Fitting a helical minibinder to an Antarctobacter metallopeptidase family protein

The target is a metallopeptidase family protein from Antarctobacter sp., and the sequence used here may be one domain of it. Its binding site is formed by helices and loops that present aromatic and aliphatic side chains alongside several charged ones.

Target sequence: MTDVARFYDIAERTIAGFPDPFRAAARAVLLRIVDWPPDTILKDMQIANPLDLTGLYDGVPMTEKSFADPAPFPDTVWLFREPILNEWRDRGDIELDDLIAHVTVHEFAHHFGWSDDDIATIDRWWE

Starting binder sequence: LKFKLSELQQFQVAFVVWAAYFFDPNIPPEELYEAVKKVLKKNFGIEDVDDEDAEELITEVEEKYLN

Folding the sequences together gives this model.
């Protein structure tokens, strides 16, 4: 089994565990898992070290969508396998599957309208 | 409640509550109340929320969206 296949398995199980209204809304969001952030994403976000980007929500949150301004591209949650593995190794105190699930929930929270600062209010309490 | 949330705002709060339990199933209630207070203030401009109001809101959104 490839390491990417494990990331898909855990991320999809995480989404399947969302309560029904959130799971239904999550169906509109593509999940893409690759080893490294594409160079175009790194350049757009001005990120010099790709290890700093474990995941990304690239889309218009459901709270900001408009009928008069149709979405030009599908909303997408990205997980970046090598950056996630690097963080897992650096932390040393958490299971890989739990980290994958954590990053998945974090990025989907953006679809529901929450910023990184908002998510940090509950993420810091987790540990 | 001393304030009203739209249906969409209630939906958003429900996700934060669910995610808080997801990240820490044993989260102390006081920490959850503080997280809810922070997101209400930052995102909806709702201030002066006490623990009783936070608990009431959490109960409402759990019943509506998390059952």
């Amino acid at each position: 089994m490839t390491d990417v296949a494990r990331f898909y398995d855990i991320a999809e199980r995480t989404i399947a565990g969302f309560p029904d209204p959130f799971r239904a809304a999550a169906r509109a969001v593509l999940l893409r898992i690759v080893d490294w952030p594409p160079d175009t994403i790194l350049k757009d976000m001005q990120i010099a070290n790709p290890l700093d980007l474990t995941g990304l929500y690239d889309g218009v949150p459901m709270t900001e969508k408009s009928f008069a301004d149709p979405a030009p591209f599908p909303d997408t949650v990205w997980l970046f396998r090598e950056p996630i593995l690097n963080e897992w190794r650096d932390r040393g105190d958490i299971e890989l599957d739990d980290l994958i699930a954590h990053v998945t929930v974090h990025e989907f929270a953006h679809h529901f309208g929450w910023s990184d600062d908002d998510i940090a209010t509950i993420d810091r309490w987790w540990e | 409640l001393k304030f009203k949330l739209s249906e969409l705002q209630q939906f958003q709060v429900a996700f934060v509550v669910w995610a808080a339990y997801f990240f820490d199933p044993n989260i102390p209630p006081e920490e959850l109340y503080e997280a809810v207070k922070k997101v209400l203030k930052k995102n909806f401009g709702i201030e002066d929320v006490d623990d009783e109001d936070a608990e009431e809101l959490i109960t409402e959104v759990e019943e509506k969206y998390l059952n």

The binder has 67 residues and three helices. Its first helix supplies most of the interface, the second lies against the target between W114 and T121, and the end of the third sits near target P21. All the complexes described are computed models, and the outcomes are predictions drawn from them, not measurements. Each step edits the current lead, the best design so far, and its edits are carried forward only if predicted binding improves.

The first step makes W18Y and F44Q. Binder W18, on the first helix, rests against target F18, P19 and V105, while F44, on the second, only grazes target W114. The variant is predicted to bind far more weakly. Y18 no longer reaches V105, Q44 has no stable partner, and binder Q12 loses its hold on W114. The smaller ring may cover too little of the hydrophobic surface, though either edit could be responsible.

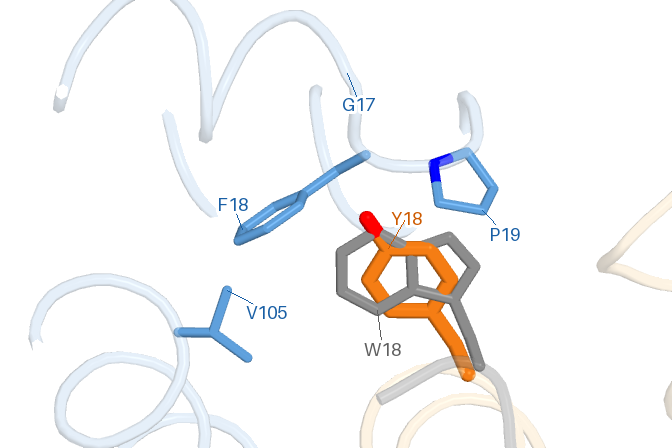
W18Y beside target F18, P19 and V105, with the old side chain in gray, the new one in orange and target residues in blue. Throughout, dashed lines are the polar contacts of just the one model drawn; the discussion ignores those that don't recur across predictions.

The second step, F44Y, adds a hydroxyl to the binder ring that grazes target W114. Predicted binding is essentially unchanged, so the starting design remains the current lead. The tyrosine makes the same marginal contact, which suggests that the hydroxyl is neither obstructive nor useful here.

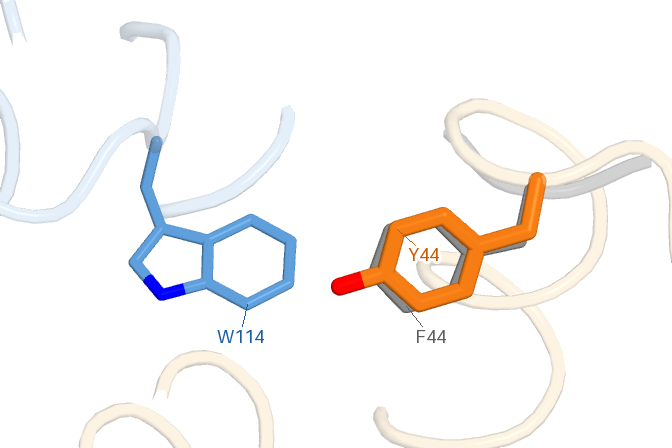
F44Y beside target W114.

The third step combines L8A, F15L and Y65F. Binder L8 touches target T63, F15 sits among target F22, A109 and F112, and Y65 lies on target P21. Much weaker binding is predicted. The binder cannot be placed reliably on the target, so its new contacts are unknown. Shrinking two hydrophobic side chains on the first helix plausibly removes important packing.

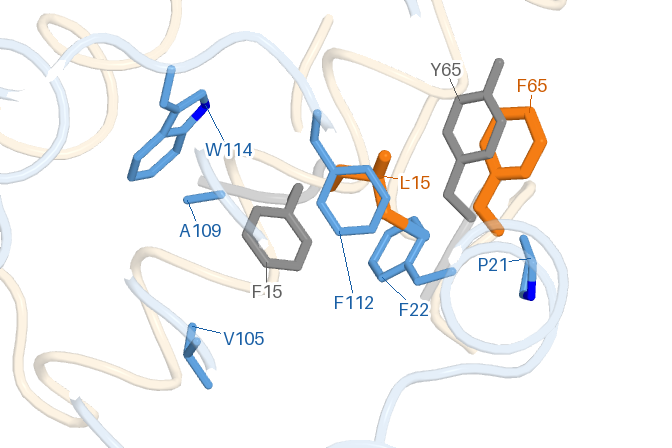
F15L and Y65F with target P21, F22, A109 and F112.

F11L, A14S and F23L come next, all on the first helix. Binder F11 contacts target P21, F22, M62 and F112, A14 touches target F22, and F23 meets target H102, V105, I122 and D123. Together the edits give a design predicted to bind far more weakly. L11 loses M62 and F112, L23 loses I122, and S14 holds a polar group against target F22. Thinner hydrophobic coverage is a likely cause, but no single edit can be blamed.

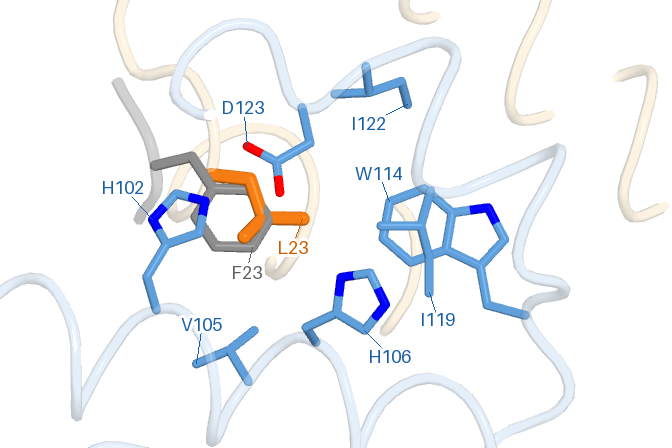
F23L among target H102, V105, I122 and D123.

The fifth step pairs A19N with E31W. Binder A19, on the first helix, lightly brushes target V105 and I122, and E31, on the second, has no lasting contact. This design is predicted to bind much more weakly. W31 finds target W125, but binder A35 leaves target T121, and N19 only skims target V105 and I119. An amide in such nonpolar surroundings may give up water without gaining hydrogen bonds in return.

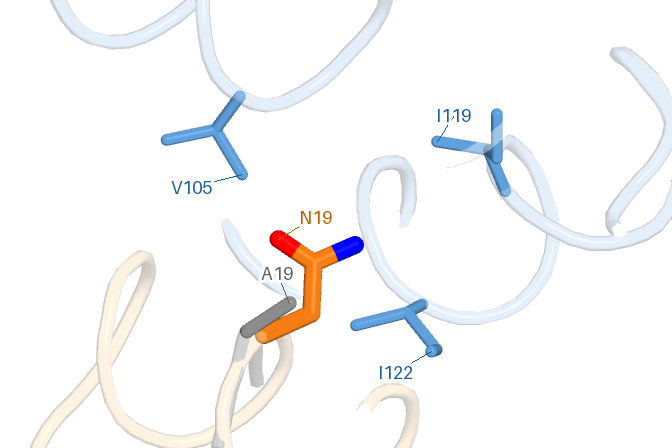
A19N near target V105, I119 and I122.

In the sixth step, F23L is joined by A35G and L66Q. Binder F23 lies in the patch around target V105 and I122, A35 meets target T121, and L66, in the tail, rests on target P19. The prediction is for weaker binding. L23 again misses I122, while G35 and Q66 keep only faint contacts. Each edit gives up some nonpolar packing, so the cost may be shared.

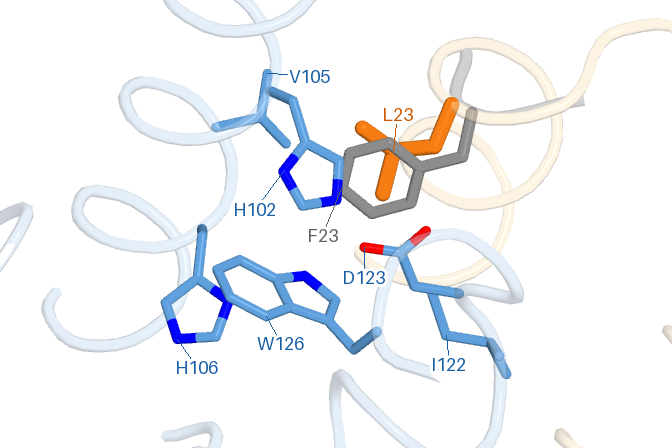
F23L with target H102, V105, H106, I122 and D123.

The seventh step tests Y65F alone, removing the hydroxyl from the third-helix ring that lies on target P21. The variant is predicted to bind about as tightly as the current lead and is not kept. F65 still covers P21, so the ring appears sufficient for this contact. The loss in the third step therefore more probably came from L8A, F15L or both.

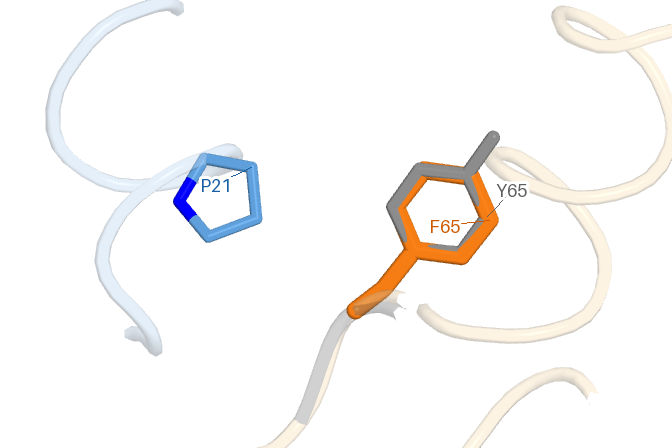
Y65F beside target P21.

The eighth step brings together F11A, A20L and L66S. Binder F11 spans target P21, F22, M62 and F112, A20 touches target I122, and L66 touches target P19. Predicted binding weakens sharply. A11 falls short of M62 and F112, S66 lets go of P19, and the larger L20 gains no partner beyond I122. Removing two sizeable hydrophobic groups is a reasonable explanation, although crowding at position 20 cannot be excluded.

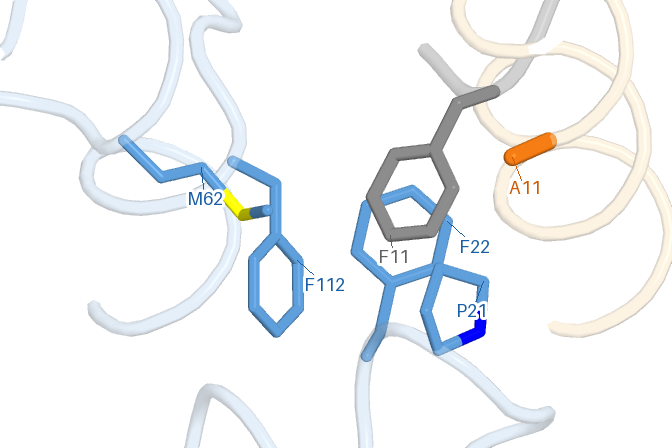
F11A among target P21, F22, M62 and F112.

The ninth step, A14G, removes the first-helix methyl group that presses on target F22. The design is predicted to bind more tightly and becomes the current lead. G14 itself hardly touches the target, but binder Y65 now reaches target F22 and binder F15 reaches target F18. Glycine usually destabilizes a helix, yet here the space it leaves seems to let larger side chains settle closer to the target.

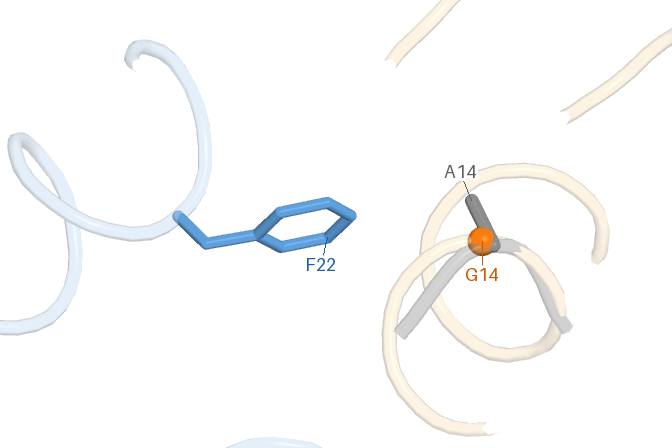
A14G beside target F22.

The tenth step makes F11L, V39L and Y65F. Binder F11 occupies its patch of target P21, F22, M62 and F112, V39 on the second helix meets target W114 and D118, and Y65 lies on target F22. Tighter binding is predicted, and all three edits pass into the current lead. L11 keeps the whole patch, as it did not in the fourth step, so its fit apparently depends on the residues around it. L39 has the same partners as valine, and F65 covers target P21 and F22. The longer side chain at 39 may fill its space better, but the contacts do not clearly explain the gain.

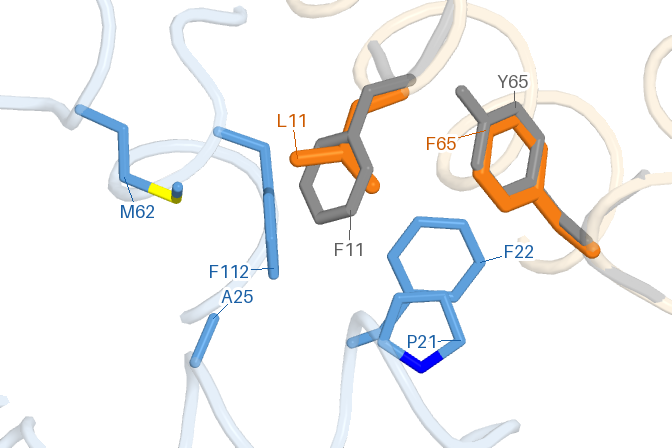
F11L and Y65F with target P21, F22, M62 and F112.

E31P and N43E form the eleventh step, both on the second helix. In the current lead, E31 makes a salt bridge with target R124, while N43 lies against target W114 and hydrogen-bonds to target D118. The variant is predicted to bind far more weakly. The salt bridge and the hydrogen bond are gone, and E43 places a negative charge close to that of D118. Repulsion probably contributes, and proline may also disturb the helix.

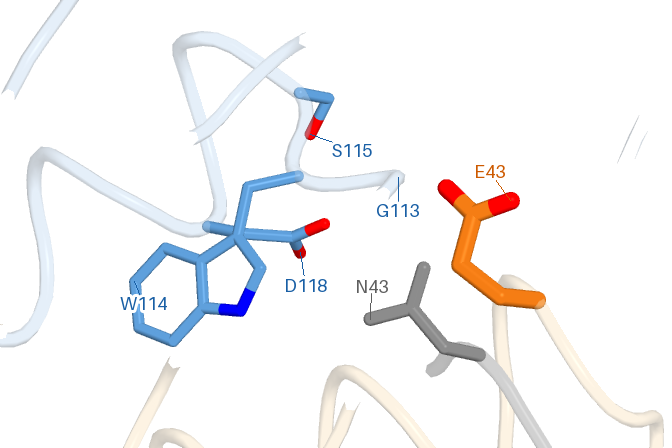
N43E near target W114, S115 and D118.

The twelfth step introduces L11Y and F44Y. Binder L11 contacts target P21, F22, M62 and F112, and F44 is at the edge of target W114. This design is predicted to bind more tightly, and it takes over as the current lead. Y11 retains those contacts and adds a hydrogen bond to the backbone of P21, while Y44 stays peripheral. Because F44Y alone made no difference in the starting design, Y11 is the likelier source of the gain.

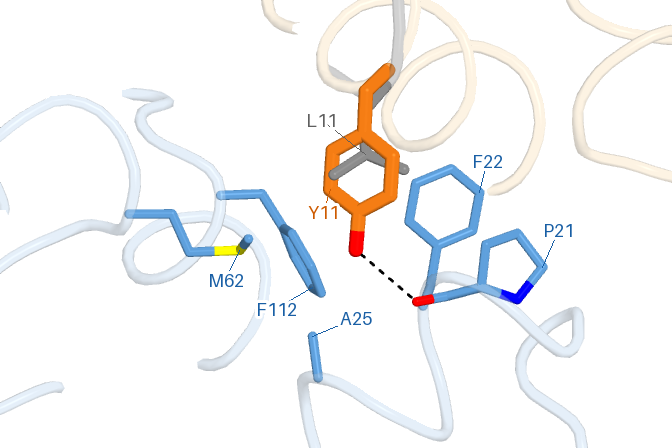
L11Y among target P21, F22, M62 and F112.

The thirteenth step, V16F, enlarges a first-helix residue that touches target W114 and I122. Predicted binding stays about level, and valine is retained. F16 extends to target D118, but binder L39 loses that same residue and binder A35 loses target T121. The ring seems to gain contact at the second helix's expense.

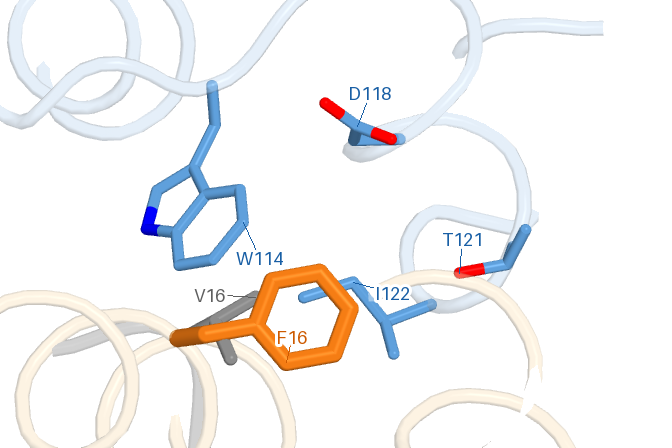
V16F with target W114, D118, T121 and I122.

The fourteenth step combines F15V, F23L and L39F. Binder F15 is surrounded by target F18, F22, A109 and F112, F23 by target H102, V105, I122 and D123, and L39 meets target W114 and D118. The result is predicted to bind much more weakly. No dependable arrangement of the complex emerges, so the reason is uncertain. The loss of two well-packed rings is a plausible one, and valine is also a poor helix former.

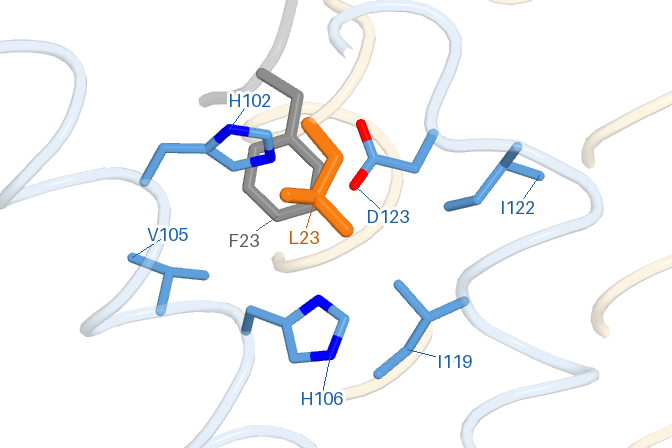
F23L near target H102, V105, I119, I122 and D123.

In the fifteenth step, A19M lengthens the binder side chain that just brushes target V105 and I122. There is no appreciable change in predicted binding, and the current lead stands. M19 fits against target V105, A109 and I122, while binder V16 loses I122, so one contact may simply replace another. Since methionine fits, any harm done earlier by asparagine is unlikely to reflect size alone.

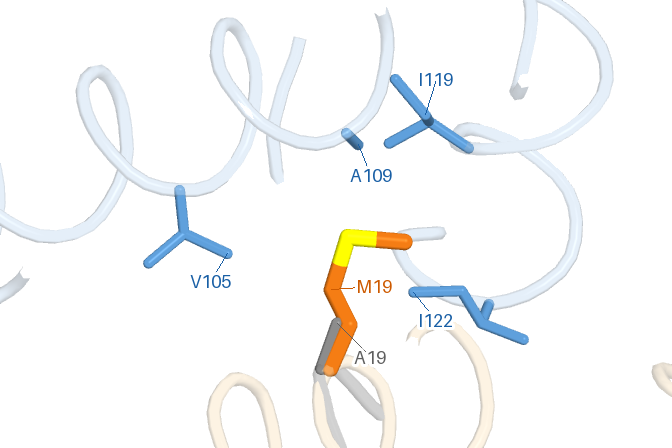
A19M among target V105, A109 and I122.

The sixteenth step makes Q12L and G14Y. Binder Q12 lies against target T63 and W114, hydrogen-bonds to the backbone of target F112, and bonds through its own backbone to W114. G14 is just within reach of target F22. Far weaker binding is predicted. L12 touches target F22 and F112 but makes neither hydrogen bond, Y14 lies on target P19, and binder L8, Y11 and V16 all shed contacts. The lost bonds, the bulk at position 14 or both may unseat the first helix.

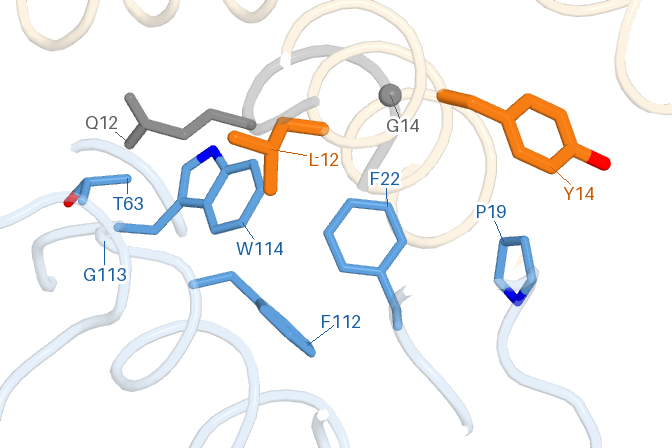
Q12L and G14Y with target P19, F22, T63, F112 and W114.

The seventeenth step restores two starting residues through L39V and Y44F. Binder L39 rests on target W114 and D118, and Y44 skims W114. The design is predicted to bind more weakly. V39 keeps the same partners and F44 sits more firmly on W114, so the contacts offer no direct explanation. Given the earlier indifference to phenylalanine or tyrosine at 44, a preference for leucine at 39 is the simpler reading.

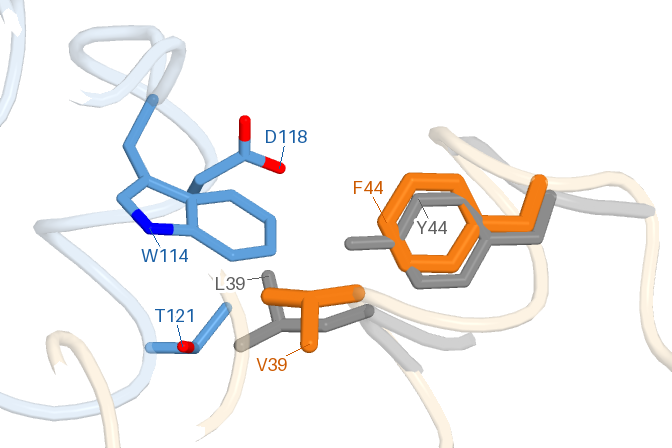
L39V and Y44F near target W114, D118 and T121.

The eighteenth step pairs W18F with L39V. Binder W18 covers target F18, P19 and V105, and L39 adjoins target W114 and D118. This variant, too, is predicted to bind more weakly. The new phenylalanine misses V105, as tyrosine did in the first step, while V39 keeps leucine's partners. Tryptophan's larger ring system may be needed to span this patch, though L39V could account for some or all of the loss.

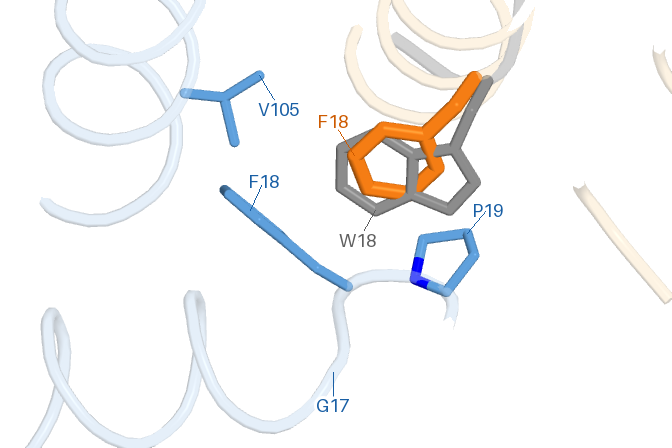
W18F beside target F18, P19 and V105.

The best design overall is the lead from the twelfth step, which differs from the start by F11Y, A14G, V39L, F44Y and Y65F. It is predicted to bind far more tightly than the starting design, and its interface is modeled with confidence.

Final binder sequence: LKFKLSELQQYQVGFVVWAAYFFDPNIPPEELYEAVKKLLKKNYGIEDVDDEDAEELITEVEEKFLN

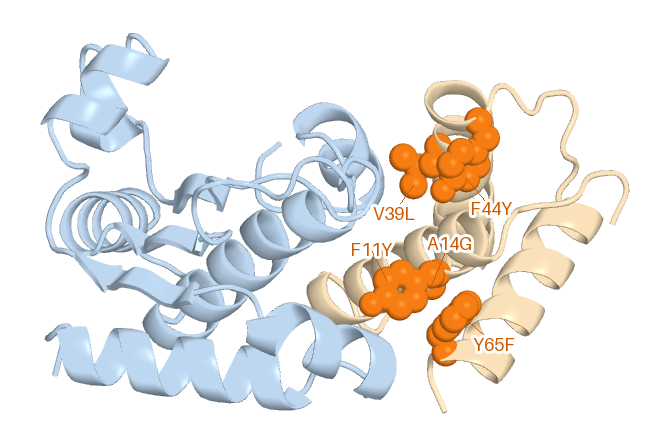
The whole final complex, with the target in pale blue, the binder in pale orange and the side chains that differ from the start as orange spheres.

For this target, the predictions favor a first helix with a broad aromatic face. Binder F15 lies among the target's phenylalanines, W18 spans target P19 to V105, and binder F22 and F23 cover the region around V105. Position 11 suits a large side chain that reaches target M62 and F112, with tyrosine adding a hydrogen bond, while position 14 does best with glycine. Leucine appears preferable to valine at 39, and either phenylalanine or tyrosine serves at 44 and 65. Polar contacts border this packing: binder Q12 with the backbone of target F112, K42 and N43 with target D118, and E31 with target R124.

The predictions disfavor designs that shrink the rings at binder positions 15, 18 or 23, or that place alanine at 11, leucine at 12, bulk at 14, an amide at 19, proline at 31 or an acid beside target D118. All of these cautions come from combined edits, so their individual costs are uncertain. Extra hydrophobic bulk at 16 or 19 is tolerated but brings no predicted gain.